Varying a minibinder against a RelE/ParE family toxin

A phenylalanine on one of the target's helices offered a broad aromatic surface in a site that also held a second phenylalanine, a short loop and several acidic side chains. The target was a type II toxin-antitoxin system RelE/ParE family toxin from Desulfovibrionaceae, and its partner was a 91-residue minibinder. All structures here were computed, and each effect on binding was judged from a predicted interface, not measured.

Target sequence: MSPRSPLIIHWTEAAAKDMDGITDYLFGEGLAFDAVEDYVKRIYSAPHHLATLPGAGKPGRVPSTREWLVKDTPYALIYRVLADRVQILRVMHGSHQFPEQ

Starting binder: MSQNPFKWTPLRGPLKFSVRMYEKAPEEEKELLLKHVEIFKKAIETSETAEEAYEKLRNNKEFIEILKKALNLKDPLMRKFAKLFLEELKK

A model of the two together, with the target as the first chain:
Amino acid sequence: MSPRSPLIIHWTEAAAKDMDGITDYLFGEGLAFDAVEDYVKRIYSAPHHLATLPGAGKPGRVPSTREWLVKDTPYALIYRVLADRVQILRVMHGSHQFPEQ
Amino acid sequence: MSQNPFKWTPLRGPLKFSVRMYEKAPEEEKELLLKHVEIFKKAIETSETAEEAYEKLRNNKEFIEILKKALNLKDPLMRKFAKLFLEELKK
């Protein structure tokens, strides 16, 4: 049983920094540690789906990128598909405007 | 090498929040909150894993006392954070 080989998931430094900012924001909203951790786990796990189905997101506002809303969160992954990997470029709140539109 | 760039987010997020609280704190609270941030940063910087850093913080009596004092600071978000952090360190 060997479906199509999954693409490598590559989290950029920018996306990692976005996650630190998200957790800071969530603590500022008064969430408990376990609630914040649950959001982080959901976001971190989301690209596993994209490793086998990289076209699942919608075309992004930035050319050559795609956007994938993380289930049961207000956060989206901004990513691009390369030959051997899905590269997660940013993690953004779905209500925030993309910079420099 | 692990490709989990978020292995440190359980501590870096709280640290980032702590820095922001220090920056906005009234002058009389800044010394306490600066010490909180310095100990927190050192635990992360000197540890190979988040678990190791957590153990250092759990076993640091000065850090625990600082969190206990933070239960009485002016900002209700910092008070709530201190309470929750103390609970997390007891796990």
């Amino acid at each position: 049983m060997s479906p199509r080989s999954p693409l490598i998931i590559h989290w950029t430094e920018a996306a990692a920094k976005d996650m630190d900012g998200i957790t800071d924001y969530l603590f500022g909203e008064g969430l408990a540690f376990d609630a914040v951790e649950d959001y982080v786990k959901r976001i971190y796990s989301a690209p596993h789906h994209l490793a086998t189905l990289p076209g699942a997101g919608k075309p992004g506002r930035v050319p050559s990128t795609r956007e994938w809303l993380v289930k049961d969160t207000p956060y989206a992954l901004i990513y691009r598909v390369l030959a051997d990997r899905v590269q997660i470029l940013r993690v953004m709140h779905g209500s925030h405007q993309f910079p420099e539109q | 090498m692990s490709q989990n760039p978020f292995k440190w987010t359980p501590l870096r997020g709280p640290l980032k929040f702590s820095v922001r609280m220090y920056e906005k704190a009234p002058e009389e609270e800044k010394e306490l909150l600066l010490k909180h941030v310095e100990i927190f940063k050192k635990a992360i910087e000197t540890s190979e894993t988040a678990e190791e850093a957590y153990e250092k913080l759990r076993n640091n009596k000065e850090f625990i006392e600082i969190l206990k004092k933070a239960l009485n600071l002016k900002d209700p978000l910092m008070r709530k954070f201190a309470k929750l952090f103390l609970e997390e360190l007891k796990k």

That phenylalanine, the target's F33, faced the binder's first and fifth helices, as did the target's F27. Each round made one or two changes to the parent, meaning the best binder so far, and was compared with it.

1. L77E and F81L changed the binder's fifth helix, where L77 had rested on the target's G28 and F81 on its F27 and F33. With the parent as the baseline, the pair lowered predicted affinity and was dropped. The variant could not be placed on the target with confidence, so there were no new contacts to read. An added negative charge near an acidic site, the loss of an aromatic ring, or both may have been responsible.

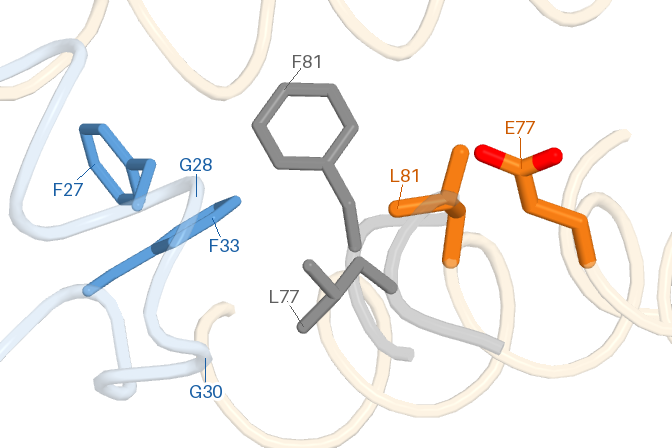
F81L and L77E beside the target's F27, G28, G30 and F33, with old side chains in gray, new ones in orange and target residues in blue. Each close-up shows one of several predicted models, with close polar atoms joined by dashes; the discussion ignores those that don't recur across predictions.

2. G13D and K80A came together. The binder's G13, in the first helix, had only grazed the target's D20, T23, D24 and F27, while K80, in the fifth, had hydrogen-bonded to the backbone of the target's G30. With both introduced, the predicted verdict was impaired binding, and the parent stayed. No reliable arrangement emerged. An aspartate may have been crowded and repelled by the target's own aspartates, and alanine cannot make lysine's side-chain hydrogen bond.

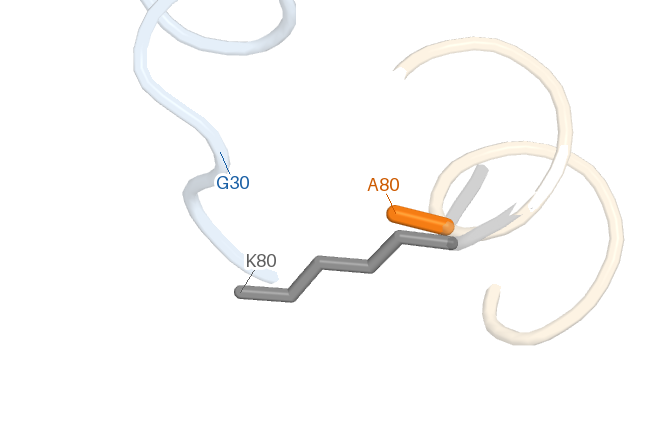
K80A beside the target's G30, with the variant laid onto the parent's pose.

3. F6I and P10T altered the first helix. The binder's F6 had lain against the target's W11, A16, M19 and Y44, whereas P10 had no consistent partner. The computed result was far tighter binding, and this variant became the parent. I6 sat against the target's E37, V40, K41 and Y44, and T10 met E37. The binder's P5 moved from the target's W11 to Y44, which the binder's N4 left. The binder also gained a salt bridge from K7 to the target's E37 and a hydrogen bond from T9 to its Y44. A smaller side chain and the removal of a helix-straining proline may have let this segment settle better, though neither change was tested alone.

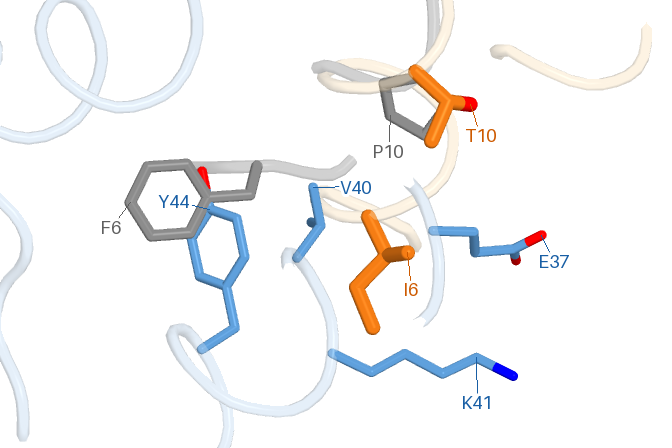
F6I and P10T beside the target's E37, V40, K41 and Y44, with the old binder laid onto the new pose.

4. P5E replaced a proline at the start of the first helix that had leaned on the target's Y44. When introduced into this binder, it was predicted to impair binding severely, and it was discarded. E5 found no lasting contact, the binder's I6 lost the target's V40 and Y44, and the binder's K7 lost its salt bridge. Proline suits a helix's first turn, and its ring against the tyrosine probably helped to position the neighbouring residues.

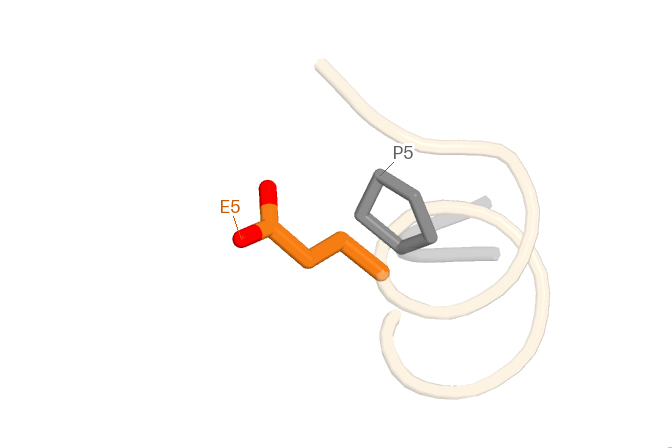
P5E, with the old binder laid onto the new pose.

5. I6V shortened the first-helix residue touching the target's E37, V40, K41 and Y44, and E88V replaced a fifth-helix glutamate lying on its F33. Relative to the parent, modelled binding deteriorated sharply, and neither change was kept. The complex was too uncertain for contacts to explain the result. Valine has a short reach and is a poor helix former, which could have mattered at either position.

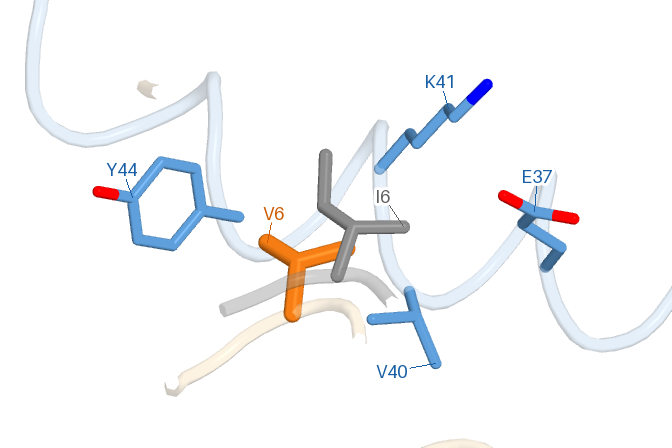
I6V beside the target's E37, V40, K41 and Y44.

6. K16N changed a first-helix lysine that had stretched along the target's D20, G21 and D24. It was likely a wash for predicted binding, so the parent stayed. N16 touched only D24. The binder's T9 traded its hydrogen bond to the target's Y44 for bonds to D20 and the M19 backbone, and the binder's F17 left the target's F27. Gains and losses may have balanced, or the lysine may have contributed little.

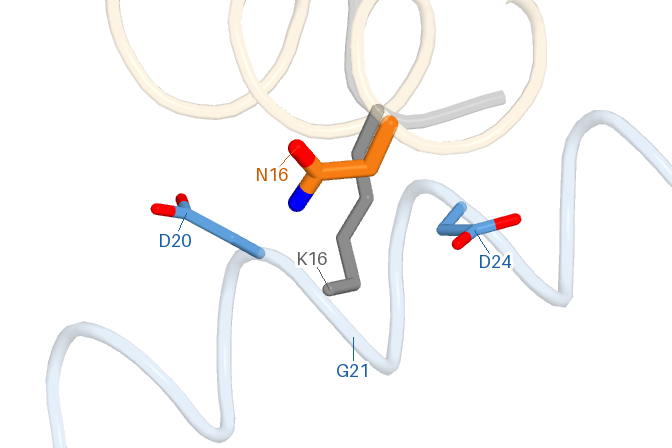
K16N beside the target's D20, G21 and D24.

7. G13A and K16R enlarged two first-helix residues: the glycine skimming the target's D20, T23, D24 and F27, and the lysine along its D20, G21 and D24. Against the parent, the pair reduced predicted affinity and was set aside. A13 pressed on the target's T23 and F27, and R16 formed salt bridges with D20 and D24 and a hydrogen bond to T23. However, the binder's F17 lost the target's D24 and F27, and the binder's R12 no longer lay against D20. The added methyl may have wedged the helices apart, at a cost the new salt bridges did not repay.

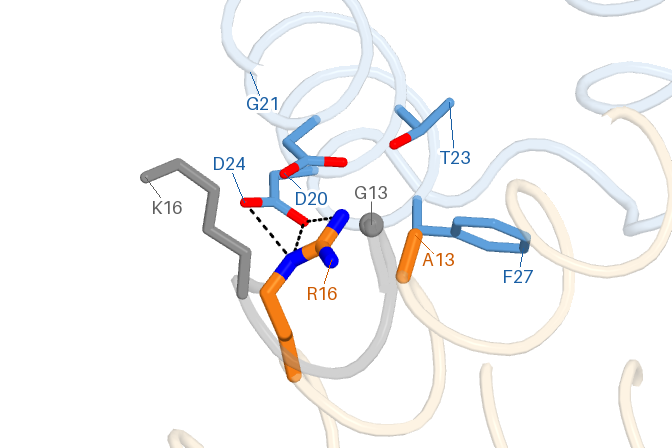
K16R and G13A beside the target's D20, G21, T23, D24 and F27.

8. R20N removed a first-helix arginine that had formed a salt bridge with the target's D24, and F85V removed a fifth-helix ring from against its F33. With these in place, the computed verdict was greatly impaired binding, and the parent was retained. No trustworthy pose was found. Asparagine is short and neutral and cannot keep the salt bridge, a plausible cause that this round could not separate from the valine's effect.

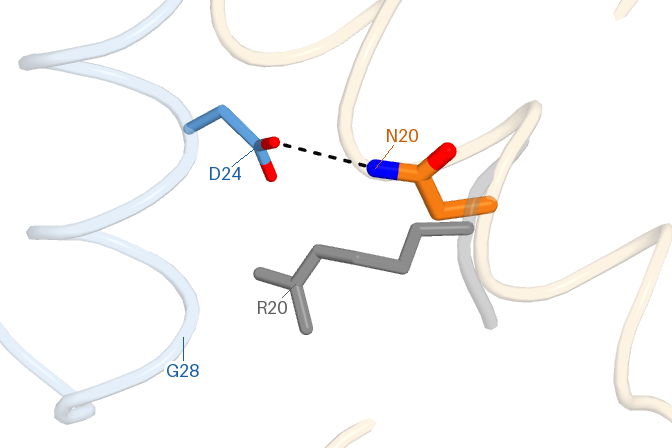
R20N beside the target's D24 and G28.

9. R20K replaced the same partner of the target's D24 while keeping its positive charge. Binding was computed to be weaker, so arginine stayed. K20 still made the salt bridge, but the binder's F17 lost contact with D24. Charge alone seemed insufficient here, perhaps because arginine's flat, hydrogen-bonding end held the aspartate in a better geometry.

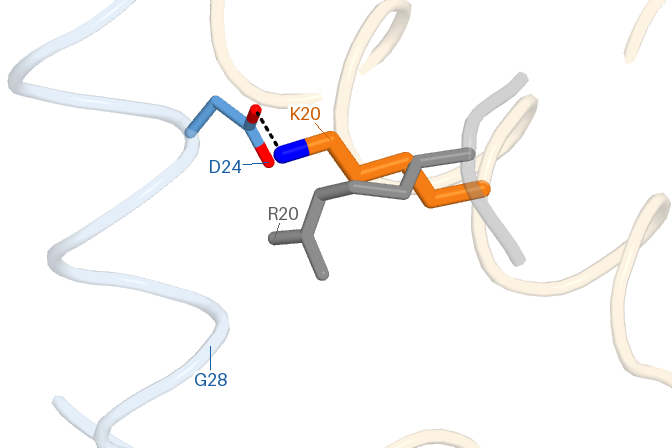
R20K beside the target's D24 and G28.

10. L84N put a polar amide in place of a fifth-helix leucine that had touched A32 in the target's loop. Introduced into the parent, it improved predicted binding and was carried forward. N84 kept the A32 contact and added a hydrogen bond to the backbone of the target's L31. Loops often leave backbone groups free to pair, and satisfying one probably explained the gain.

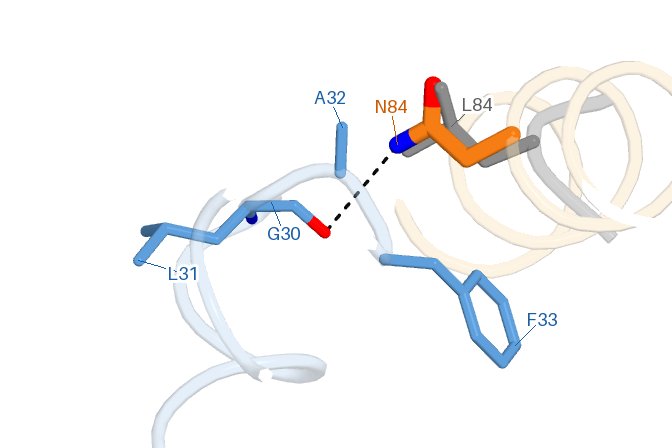
L84N beside the target's G30, L31, A32 and F33.

11. P14A changed a first-helix proline set against the target's F27 and F33, and L77K changed the fifth-helix leucine on its G28. Relative to the parent, modelled binding improved, and both changes were adopted. A14 and K77 kept the same partners, while the binder's T10 gained both target phenylalanines. The binder's T9 left the target's T23 and settled on Y44, which the binder's I6 released. Alanine may have relaxed the helix, and lysine may have suited the acidic surface, but their shares were not separated.

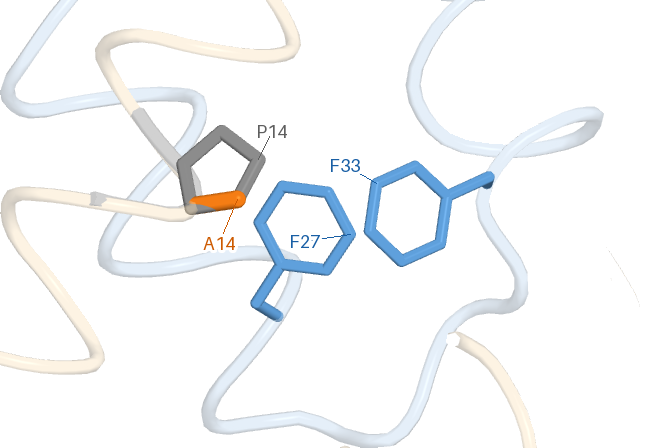
P14A beside the target's F27 and F33.

12. K16R was paired with F81I. The binder's K16 had run along the target's D20, G21 and D24, and its F81 had met the target's F27 and F33. The pair was likely neutral for predicted binding and was not kept. R16 made a salt bridge with D24, while I81 reached only F27, so a gain may have offset a loss. The tolerance of arginine here pointed toward G13A as the trouble in round 7.

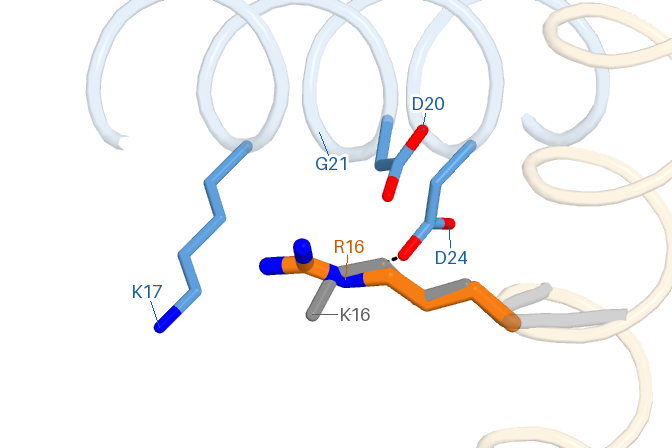
K16R beside the target's K17, D20, G21 and D24.

13. F85S swapped a fifth-helix ring lying on the target's F33 for a small polar side chain. Predicted affinity stayed at the parent's baseline, and the parent was kept. S85 hardly reached F33, so the ring's contact appeared dispensable. That made R20N the likelier cause of the loss in round 8.

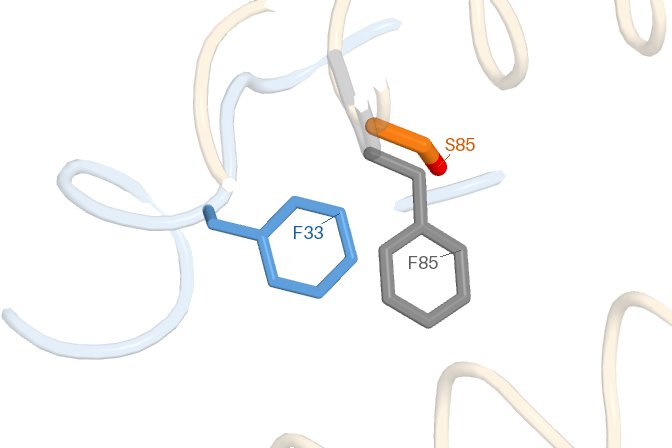
F85S beside the target's F33.

14. I6V, this time alone, trimmed the first-helix isoleucine touching the target's E37, V40 and K41. The predicted verdict for binding was no change, and isoleucine stayed. V6 held the same contacts, so the extra carbon seemed unnecessary. This cast suspicion on E88V in round 5, although in that earlier parent I6 had also reached the target's Y44.

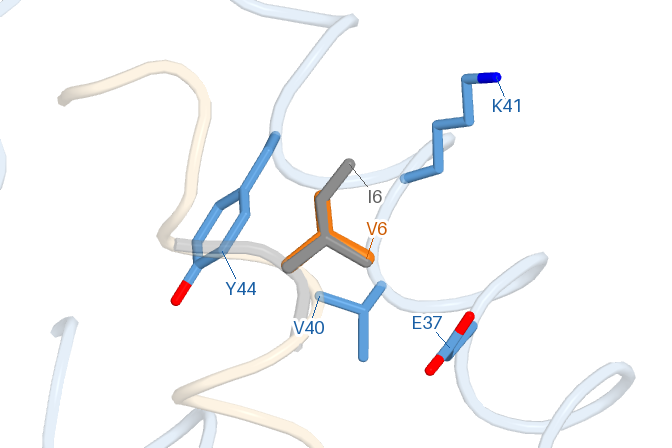
I6V beside the target's E37, V40, K41 and Y44.

15. F17V and E88P changed the first and fifth helices. The binder's F17 had covered the target's D24, F27 and G28, and its E88 had touched the target's F33, close to the like charges of D34 and E37. Computed binding was far weaker, and the pair was dropped. V17 missed G28, while P88 still touched F33. The binder's T10, K16 and K77 lost the target's V36, G21 and G28, respectively. Losing the large ring, putting proline into a helix, or both probably loosened the interface.

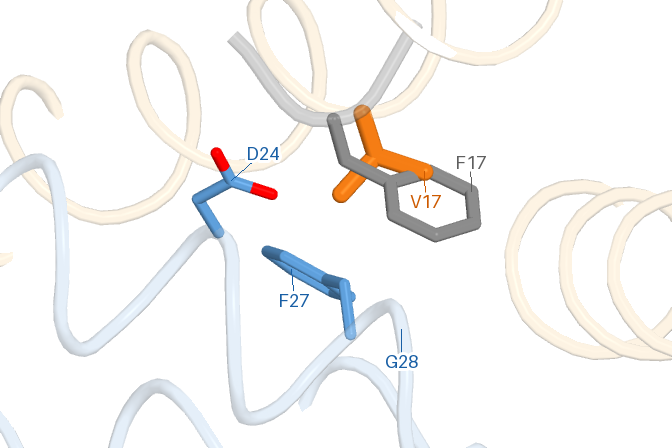
F17V beside the target's D24, F27 and G28.

16. K7L replaced the first-helix lysine that had formed a salt bridge with the target's E37, and E88N neutralized the glutamate on its F33. Together they had no appreciable effect on predicted binding, and the parent stood. The binder's L7, L11 and N88 all touched the target's F33, while the binder's A14 and F81 lost it. Relief of repulsion near the target's D34 and E37 may have compensated for the missing salt bridge.

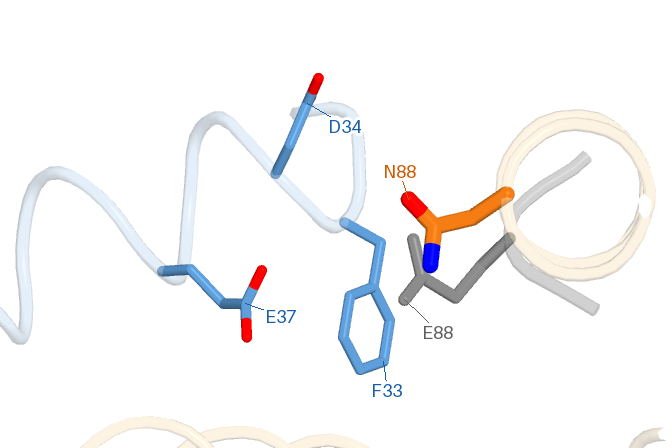
E88N beside the target's F33, D34 and E37.

17. F85L exchanged the fifth-helix ring on the target's F33 for an aliphatic side chain. By prediction it was likely a wash, and it was not adopted. L85 kept the contact, and, as with serine, the result suggested that this position did not need an aromatic residue.

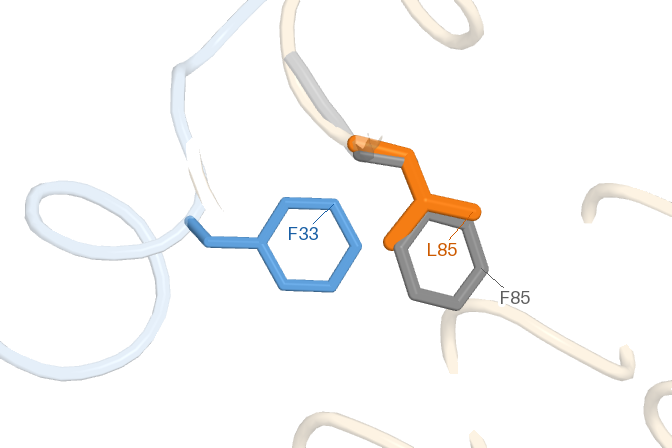
F85L beside the target's F33.

The best design overall came from round 11 and carried F6I, P10T, P14A, L77K and L84N. It was predicted to bind far better than the start, with a confidently modelled interface.

Final binder: MSQNPIKWTTLRGALKFSVRMYEKAPEEEKELLLKHVEIFKKAIETSETAEEAYEKLRNNKEFIEILKKALNLKDPKMRKFAKNFLEELKK

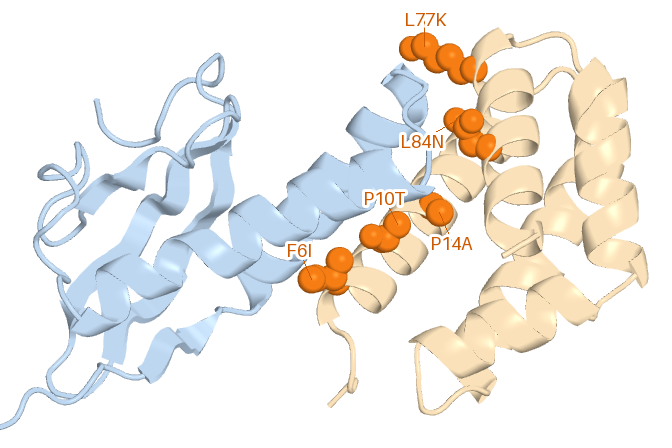
The whole final complex, with the target in pale blue, the binder in pale orange and side chains that differ from the start as orange spheres.

The predictions favored a binder that surrounded the target's F27 and F33 with mostly nonpolar contacts, supplied by the binder's T10, A14, F17 and F81. Near the start of the first helix, they favored proline at position 5 and isoleucine or valine at 6, facing the target's helix from E37 to Y44. The target's D24 was best served by arginine at binder position 20, and its loop by asparagine at binder position 84, hydrogen-bonding to the backbone. The binder's K7, R12 and K91 paired with the target's E37, D20 and D34, although extra salt bridges did not guarantee a gain. Binder positions 16 and 85 were tolerant.

The predictions disfavored glutamate at binder position 5 and even lysine at 20. Less certainly, because these changes came in pairs, they argued against enlarging the binder's G13, shrinking its F17 or K80, and placing glutamate at 77 or valine or proline at 88.